# A nanobody interface with a *Pseudodonghicola* protein

The starting design is a nanobody of 118 residues that sits across a helix and neighboring loops of its target, a tetratricopeptide repeat-containing protein from *Pseudodonghicola*.

Target sequence: MAVFVHPFRVVQNTTAGKFIRELAQCRDFPVAEAAYTRAVALYPGDVITLQNGGKLLKRSDAPQRGTNR

Starting nanobody: QVQLVESGGGLVQAGGSLRLSCAASGSTSSIIVTGWYRQAPGKERELVAAINDTGTRTYYADSVKGRFTISRDNAKNTVYLQMNSLKPEDTAVYYCAAASSRDNLWYWGQGTQVTVSS

Predicted structure:
């Protein structure tokens, strides 16, 4: 029936953006968002990403030159 | 909202030391990571060091490991960057930035100049 039961992913990447590991797969966005926030605090130099399937929702690195997010 | 004010920059000879301070005010309980970034003329801003809200996790760029130490004083809502064994290559504007879990935004200070003469 459902093929993609856990579409929200929290991923740990190096500061340079290289994949390290998937930290969580979640069905519900609020759970995924909580996991994302905790991961940011656990790995302050890494780039944590929150994705919905293949769509990037958030990333934890400070904005580069010319952005404020 | 979070406001950050950097201080402690200046001119120093190679081999010297400086201590930067980043004082936070406003909704400081929502801060989960504070970092120091630097930007030299004509270069992109780079992450130098970062510390989480509890001070239990830190990050250092390879170029500063062993020379710089990030720390925090929660009573003063202040994060420090102790910079030792400074090199001319460390010359840059140093910015403090903090990530807030409340609104998922990064807040930035105005920067403090560090100039290391040979």
């Amino acid at each position: 029936m459902a093929v993609f039961v856990h579409p929200f992913r929290v991923v740990q990447n190096t500061t340079a953006g290289k994949f390290i590991r998937e930290l969580a797969q979640c069905r519900d966005f609020p759970v995924a968002e909580a996991a994302y926030t905790r991961a940011v605090a656990l790995y302050p130099g890494d780039v944590i990403t929150l994705q919905n399937g293949g769509k990037l929702l958030k990333r934890s690195d400070a904005p580069q030159r010319g952005t404020n997010r | 909202q979070v406001q950050l004010v950097e201080s402690g920059g200046g001119l120093v000879q190679a081999g010297g030391s400086l201590r930067l301070s980043c004082a936070a005010s406003g909704s400081t309980s929502s801060i989960i990571v504070t970092g120091w970034y630097r930007q030299a003329p004509g270069k992109e801003r780079e992450l130098v060091a970062a510390i989480n809200d509890t001070g239990t996790r830190t990050y250092y760029a390879d170029s500063v490991k062993g020379r710089f130490t990030i720390s925090r004083d929660n009573a003063k809502n202040t994060v420090y960057l102790q910079m030792n064994s400074l090199k001319p290559e460390d010359t840059a504007v140093y910015y403090c930035a903090a990530a807030s879990s409340r609104d998922n935004l990064w807040y930035w200070g105005q920067g403090t100049q560090v100039t290391v003469s040979s």

Residues are numbered sequentially along each chain, without an antibody numbering scheme. Every structure and outcome here comes from computer prediction, and none from an experiment.

The binder's CDR1 and CDR2 loops cover target residues V40 to G45, where the helix ends. In CDR3, N104 meets target K58 and W106 lies along target S60 to P63, while framework residues Y37 and W108 flank target A62. Each variant is built on, and compared with, the running best, initially this starting design.

## CDR2 at the end of the helix

The first variant is N52D+Y59H. Binder N52 hydrogen-bonds to the backbone of target A41, and Y59 rests against target T15 and G45. Following these mutations, the binder is predicted to bind much less tightly, and they are dropped. No reliable binding arrangement emerges. Aspartate cannot donate a hydrogen bond as asparagine can, and histidine offers a smaller ring, but either change could be responsible.

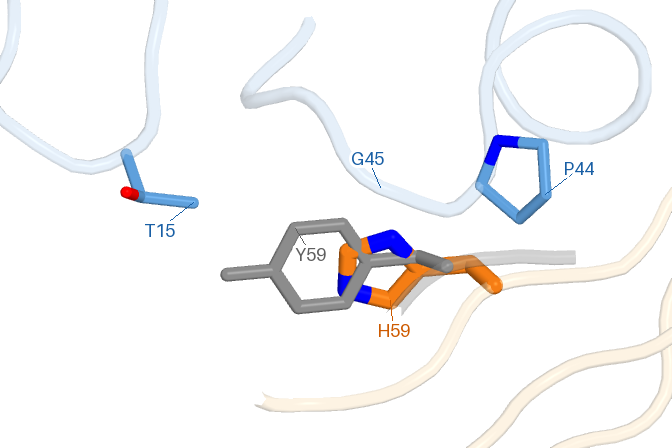
Y59H is shown near target T15, P44 and G45, with the old side chain gray, the new one orange and target residues blue. The close-ups each come from a single predicted structure, whose polar contacts are dashed; only those that persist from model to model count as bonds in the text.

R57F replaces an arginine that hydrogen-bonds to the backbone of target L42 and lies against L42 and P44. Judged against the running best, it confers greatly diminished predicted binding, so R57 stays. The variant cannot be placed with confidence. A nonpolar ring may be a poor neighbor for exposed backbone.

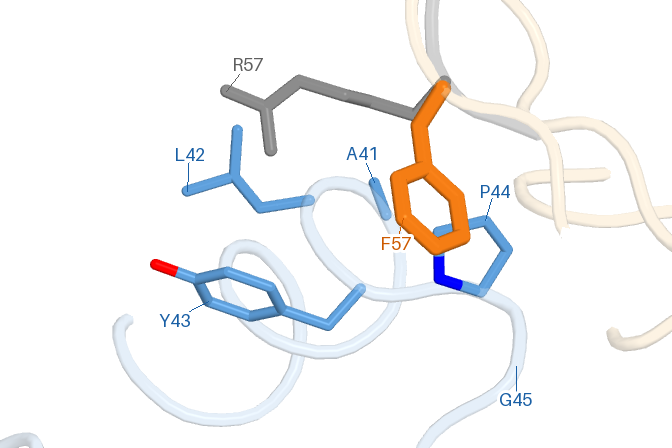
R57F is overlaid on the earlier design's pose beside target A41 to G45.

## CDR3 along the strand and loop

N104D changes an asparagine that touches K58, on a target strand. It yields a tighter predicted binder and becomes the running best. D104 keeps the contact and adds a salt bridge to K58, while binder W108 gains contact with target N68. Attraction to the lysine apparently outweighs repulsion from nearby target E33.

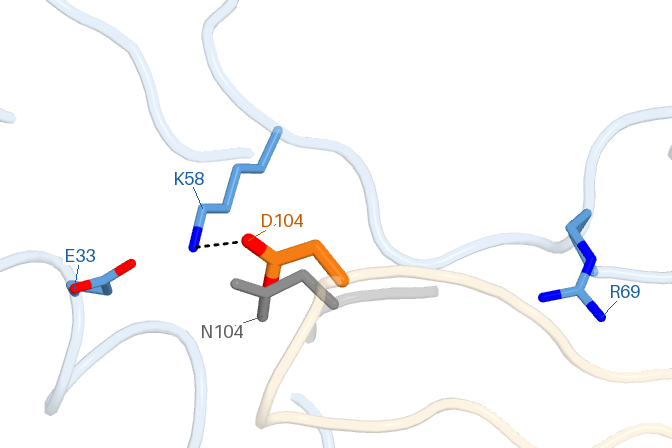
N104D is shown with target E33, K58 and R69.

D104R reverses the charge of the residue now paired with target K58. It strongly disfavors binding in the prediction, and D104 is retained. The model finds no convincing pose. Although arginine could in principle pair with target E33, its length and its repulsion from K58 probably count for more.

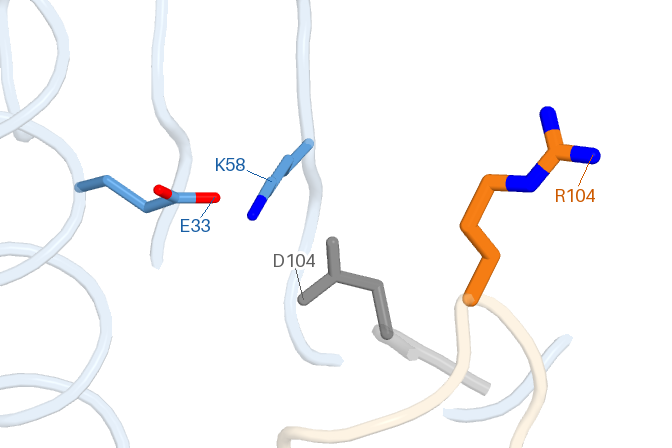
D104R is overlaid on the earlier design's pose near target E33 and K58.

W106Y alters the tryptophan that spans target S60 to P63 and, in the running best, hydrogen-bonds to the D61 backbone. According to the structural model, it decreases binding, so it is set aside. Tyrosine still covers D61 to P63 but loses S60 and the hydrogen bond, and the D104 salt bridge disappears too. In this background, the smaller ring may seat CDR3 less well.

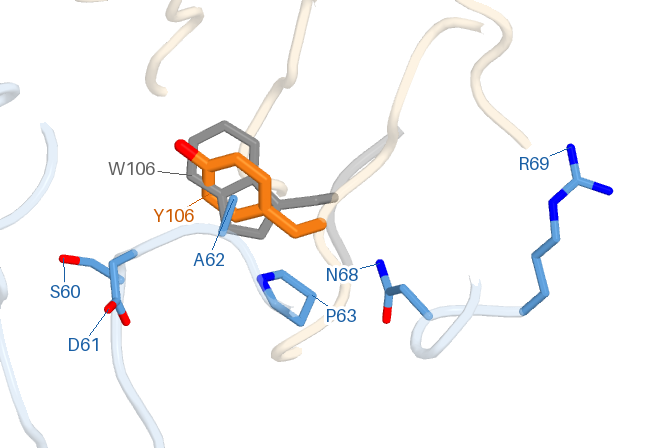
W106Y is shown with target S60 to P63, N68 and R69.

## The helix and its neighboring residues

R57I puts a branched hydrocarbon in place of the arginine contacting target L42 and P44. With it, the binder is expected to bind far less tightly, and R57 again stays. No dependable pose is found. As phenylalanine also suggests, this site seems to need a side chain with a polar end.

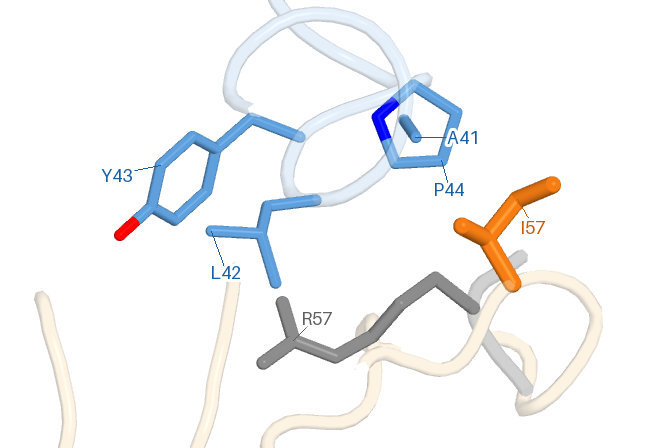
R57I is shown with target A41 to P44.

I32P+R102S changes two loops. In CDR1, I32 touches target T37 and V40 in the running best; in CDR3, R102 has no consistent partner. The pair confers improved predicted binding, and both mutations are carried forward. P32 adds contact with target A41, S102 remains free, and binder D53 forms a salt bridge with target R38. Meanwhile, W106 loses S60 and its D61 hydrogen bond, and W108 loses N68. Proline may shape CDR1 to the helix, or removing a positive charge may help; their contributions cannot be separated.

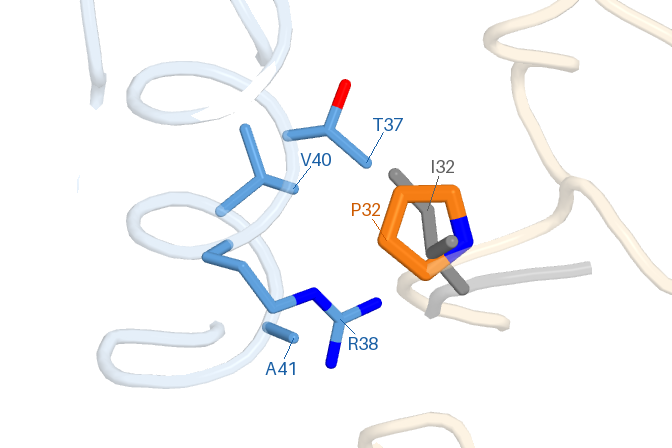
I32P is shown with target T37, R38, V40 and A41.

A99L enlarges a CDR3 alanine that makes no lasting target contact. It yields a tighter modelled binder and joins the running best. L99 reaches target S60, and W106 recovers its hydrogen bond to the D61 backbone. Leucine may fill spare space or help settle the loop.

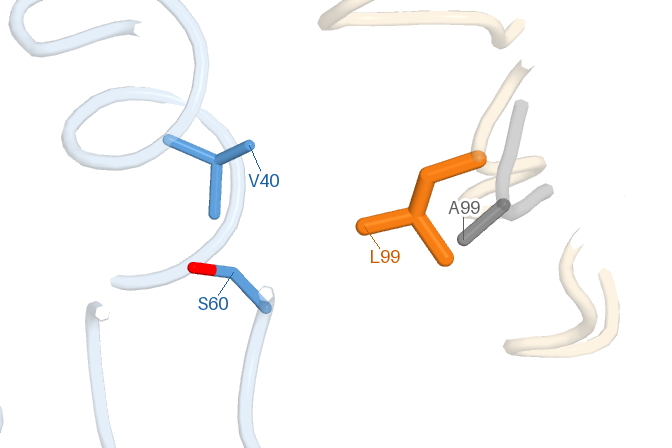
A99L is shown with target V40 and S60.

P32Y replaces the proline lying against target T37, V40 and A41. It disfavors binding in the model, so P32 is kept. Tyrosine misses A41, and binder V33 loses target P44. Gains elsewhere do not compensate: binder L47 touches target G45, Y59 hydrogen-bonds to target T15, and W106 bonds to the S60 backbone. The bulky ring probably shifts CDR1 from its close fit.

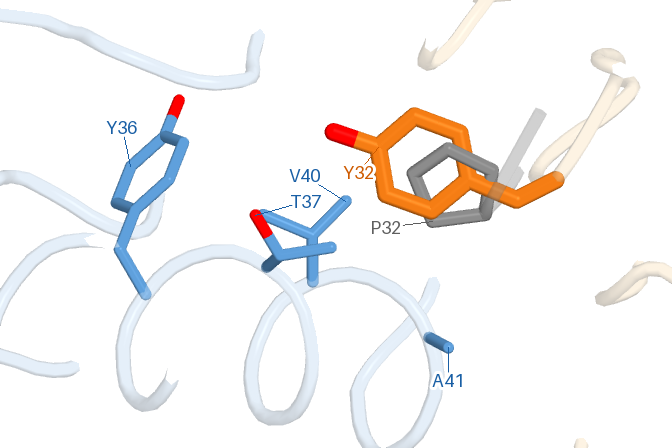
P32Y is shown with target Y36, T37, V40 and A41.

## CDR3 positions 105 and 106

W106Y is now made in the background containing P32, L99 and S102, where tryptophan again spans target S60 to P63 and bonds to the D61 backbone. According to the model, it leaves binding essentially unaffected and is not adopted. This time tyrosine covers the whole stretch and hydrogen-bonds to the S60 backbone. The cost of a mutation evidently can depend on the residues around it.

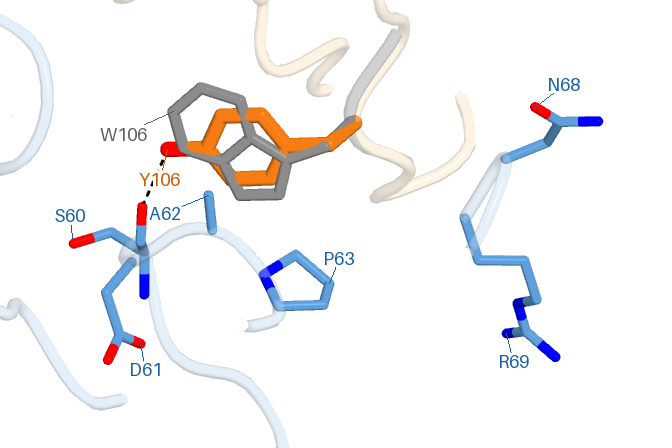
W106Y is shown beside target S60 to P63, N68 and R69.

L105I moves the branch point of a side chain that touches target N68. The variant is predicted to bind about as tightly as the running best, which keeps L105. Isoleucine has no regular partner, and D104 loses both its salt bridge to K58 and its proximity to E33. Those opposing effects may offset each other, though the contacts do not settle this.

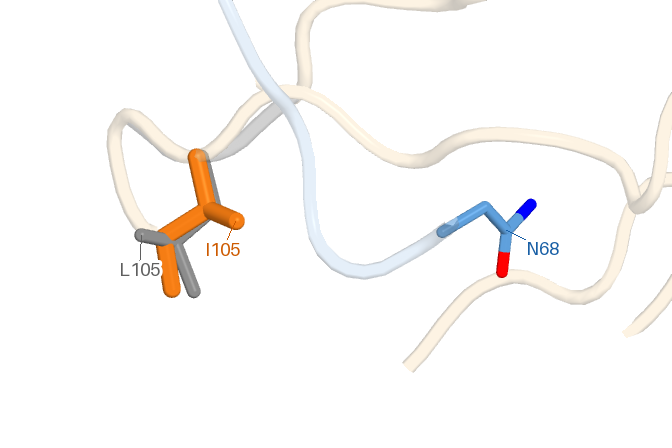
L105I is shown with target N68.

## The surface around target P44

R57K keeps the positive charge of the arginine that touches target L42 and P44 and bonds to the L42 backbone. It confers no appreciable change in predicted binding, and the running best stands. Lysine retains contact with both residues without the hydrogen bond, so that bond appears dispensable.

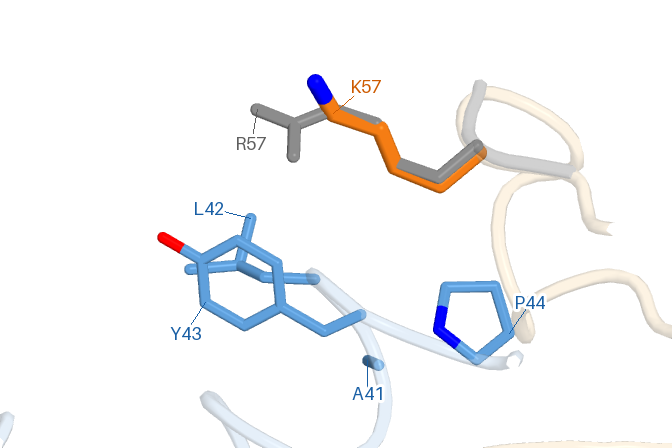
R57K is shown with target A41 to P44.

R57F removes the same arginine and its L42 and P44 contacts, now in the updated background. It yields a far looser predicted binder and is discarded. Once more the model cannot settle on a pose, suggesting that the poor fit of the ring persists despite changes in the other loops.

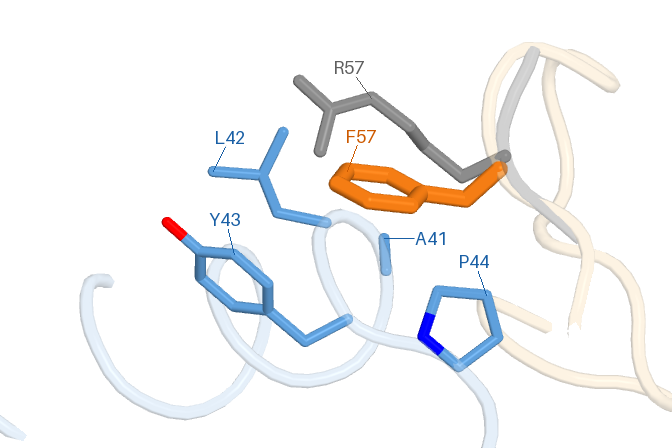
R57F is overlaid on the earlier design's pose beside target A41 to P44.

R57N offers target L42 and P44 a short, neutral amide in place of arginine. Its influence on computed binding is roughly neutral, and it is not carried forward. Asparagine keeps both contacts and the backbone hydrogen bond, although binder Y59 loses touch with P44. Together, the substitutions suggest that polarity matters here more than charge or length.

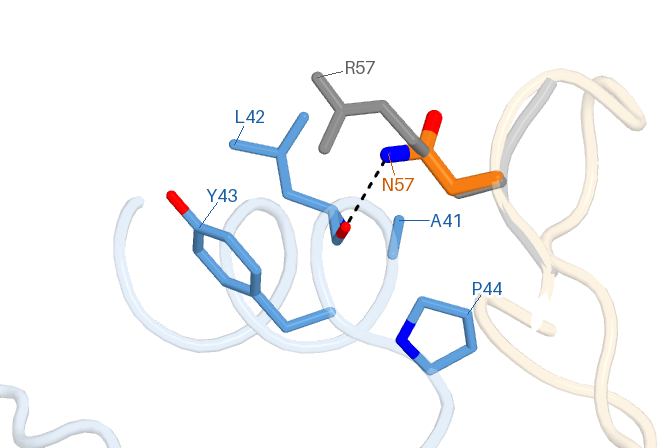
R57N is shown with target A41 to P44.

V33E changes the CDR1 valine nestled against target V40 and P44. According to the model, it sharply decreases binding, so V33 remains. No trustworthy complex is predicted. Pressing a carboxylate against these nonpolar residues would likely strip it of water without supplying a partner.

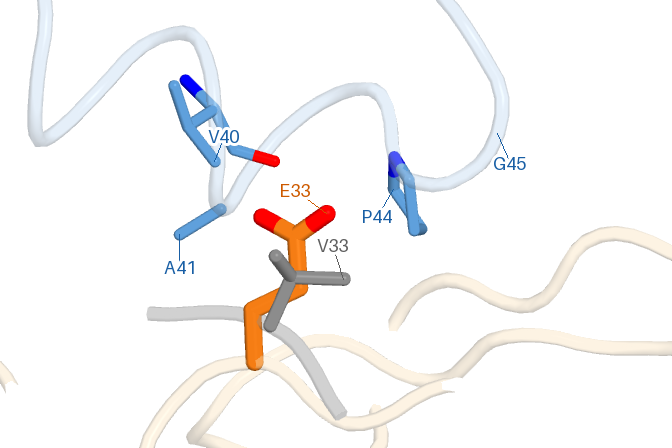
V33E is overlaid on the earlier design's pose near target V40, A41, P44 and G45.

T58F enlarges a binder CDR2 threonine that only grazes target P44. The variant is expected to bind about as well as the running best and is not kept. Phenylalanine makes equally slight contact, so its extra surface probably goes unused.

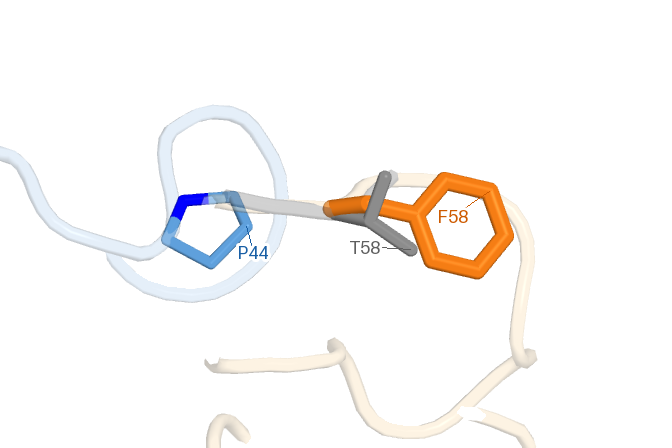
T58F is shown with target P44.

## CDR3 from position 99 to 106

L99P replaces the leucine touching target S60. It confers little change in predicted binding, and L99 stays. Proline has no persistent target contact, and W106 loses its D61 hydrogen bond. Reaching S60 therefore seems insufficient to explain leucine's advantage over alanine; both replacements might instead support the loop's shape.

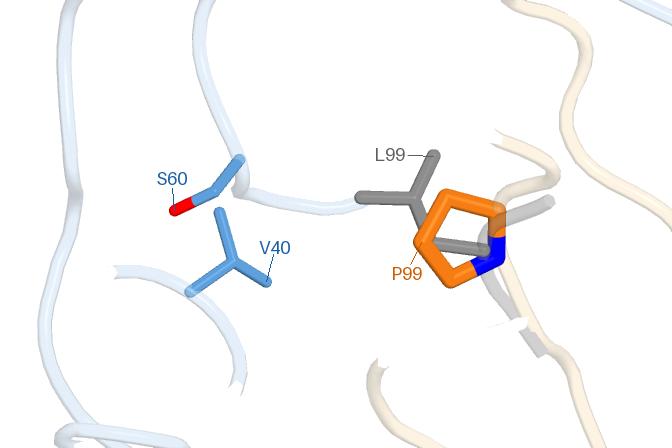
L99P is shown with target V40 and S60.

L105Q+W106N puts amides in place of the leucine touching target N68 and the tryptophan spanning target S60 to P63. It yields a much looser modelled binder and is dropped. Q105 loses N68, N106 only brushes D61 to P63, L99 loses S60, and D104 moves away from target E33. Removal of the broad aromatic surface is a plausible cause, though neither mutation is tested alone.

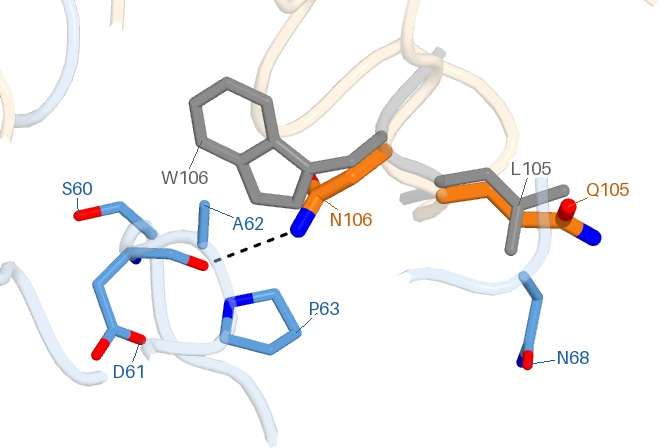
L105Q+W106N is shown with target S60 to P63 and N68.

D104F+L105D replaces the aspartate paired with target K58 and the leucine beside target N68. The combination disfavors binding in the prediction and is not adopted. F104 lies against target E33, Y36 and K58 but cannot form a salt bridge, while D105 finds no steady partner. Ring contacts and a relocated charge apparently fail to replace what is lost, although the individual effects are unknown.

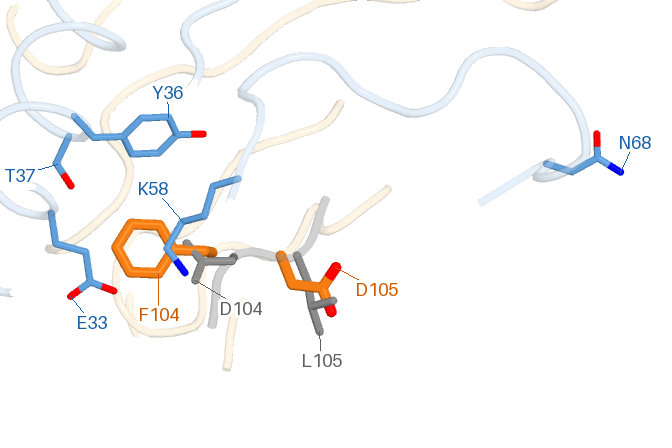
D104F+L105D is shown with target E33, Y36, T37, K58 and N68.

## What the target wants from a binder

The best design overall is I32P+A99L+R102S+N104D. It is predicted to bind much better than the starting design, with moderate confidence in the modelled interface.

Final nanobody: QVQLVESGGGLVQAGGSLRLSCAASGSTSSIPVTGWYRQAPGKERELVAAINDTGTRTYYADSVKGRFTISRDNAKNTVYLQMNSLKPEDTAVYYCAALSSSDDLWYWGQGTQVTVSS

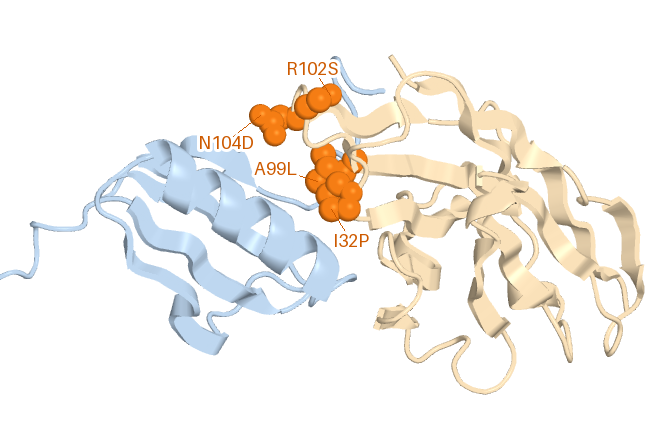
The final complex is shown with the target pale blue, the binder pale orange and side chains that differ from the start as orange spheres.

Against the target's helix and P44, the predictions favor compact, nonpolar side chains: proline at binder position 32, introduced together with S102, and valine at 33. Binder N52 and Y59 are best left in place, and D53 supplies a partner for target R38. Position 57 favors a polar side chain, with arginine, lysine and asparagine all serving.

In CDR3, the predictions favor aspartate at 104 facing target K58 and a broad aromatic at 106 across target S60 to P63, where tryptophan is more dependable than tyrosine. Position 99 accepts leucine or proline, and 105 accepts leucine or isoleucine.

The changes predicted to cost most are phenylalanine or isoleucine at 57, glutamate at 33, arginine at 104, and the pairs N52D+Y59H and L105Q+W106N. Tyrosine at 32 and D104F+L105D carry smaller predicted penalties and are also best avoided.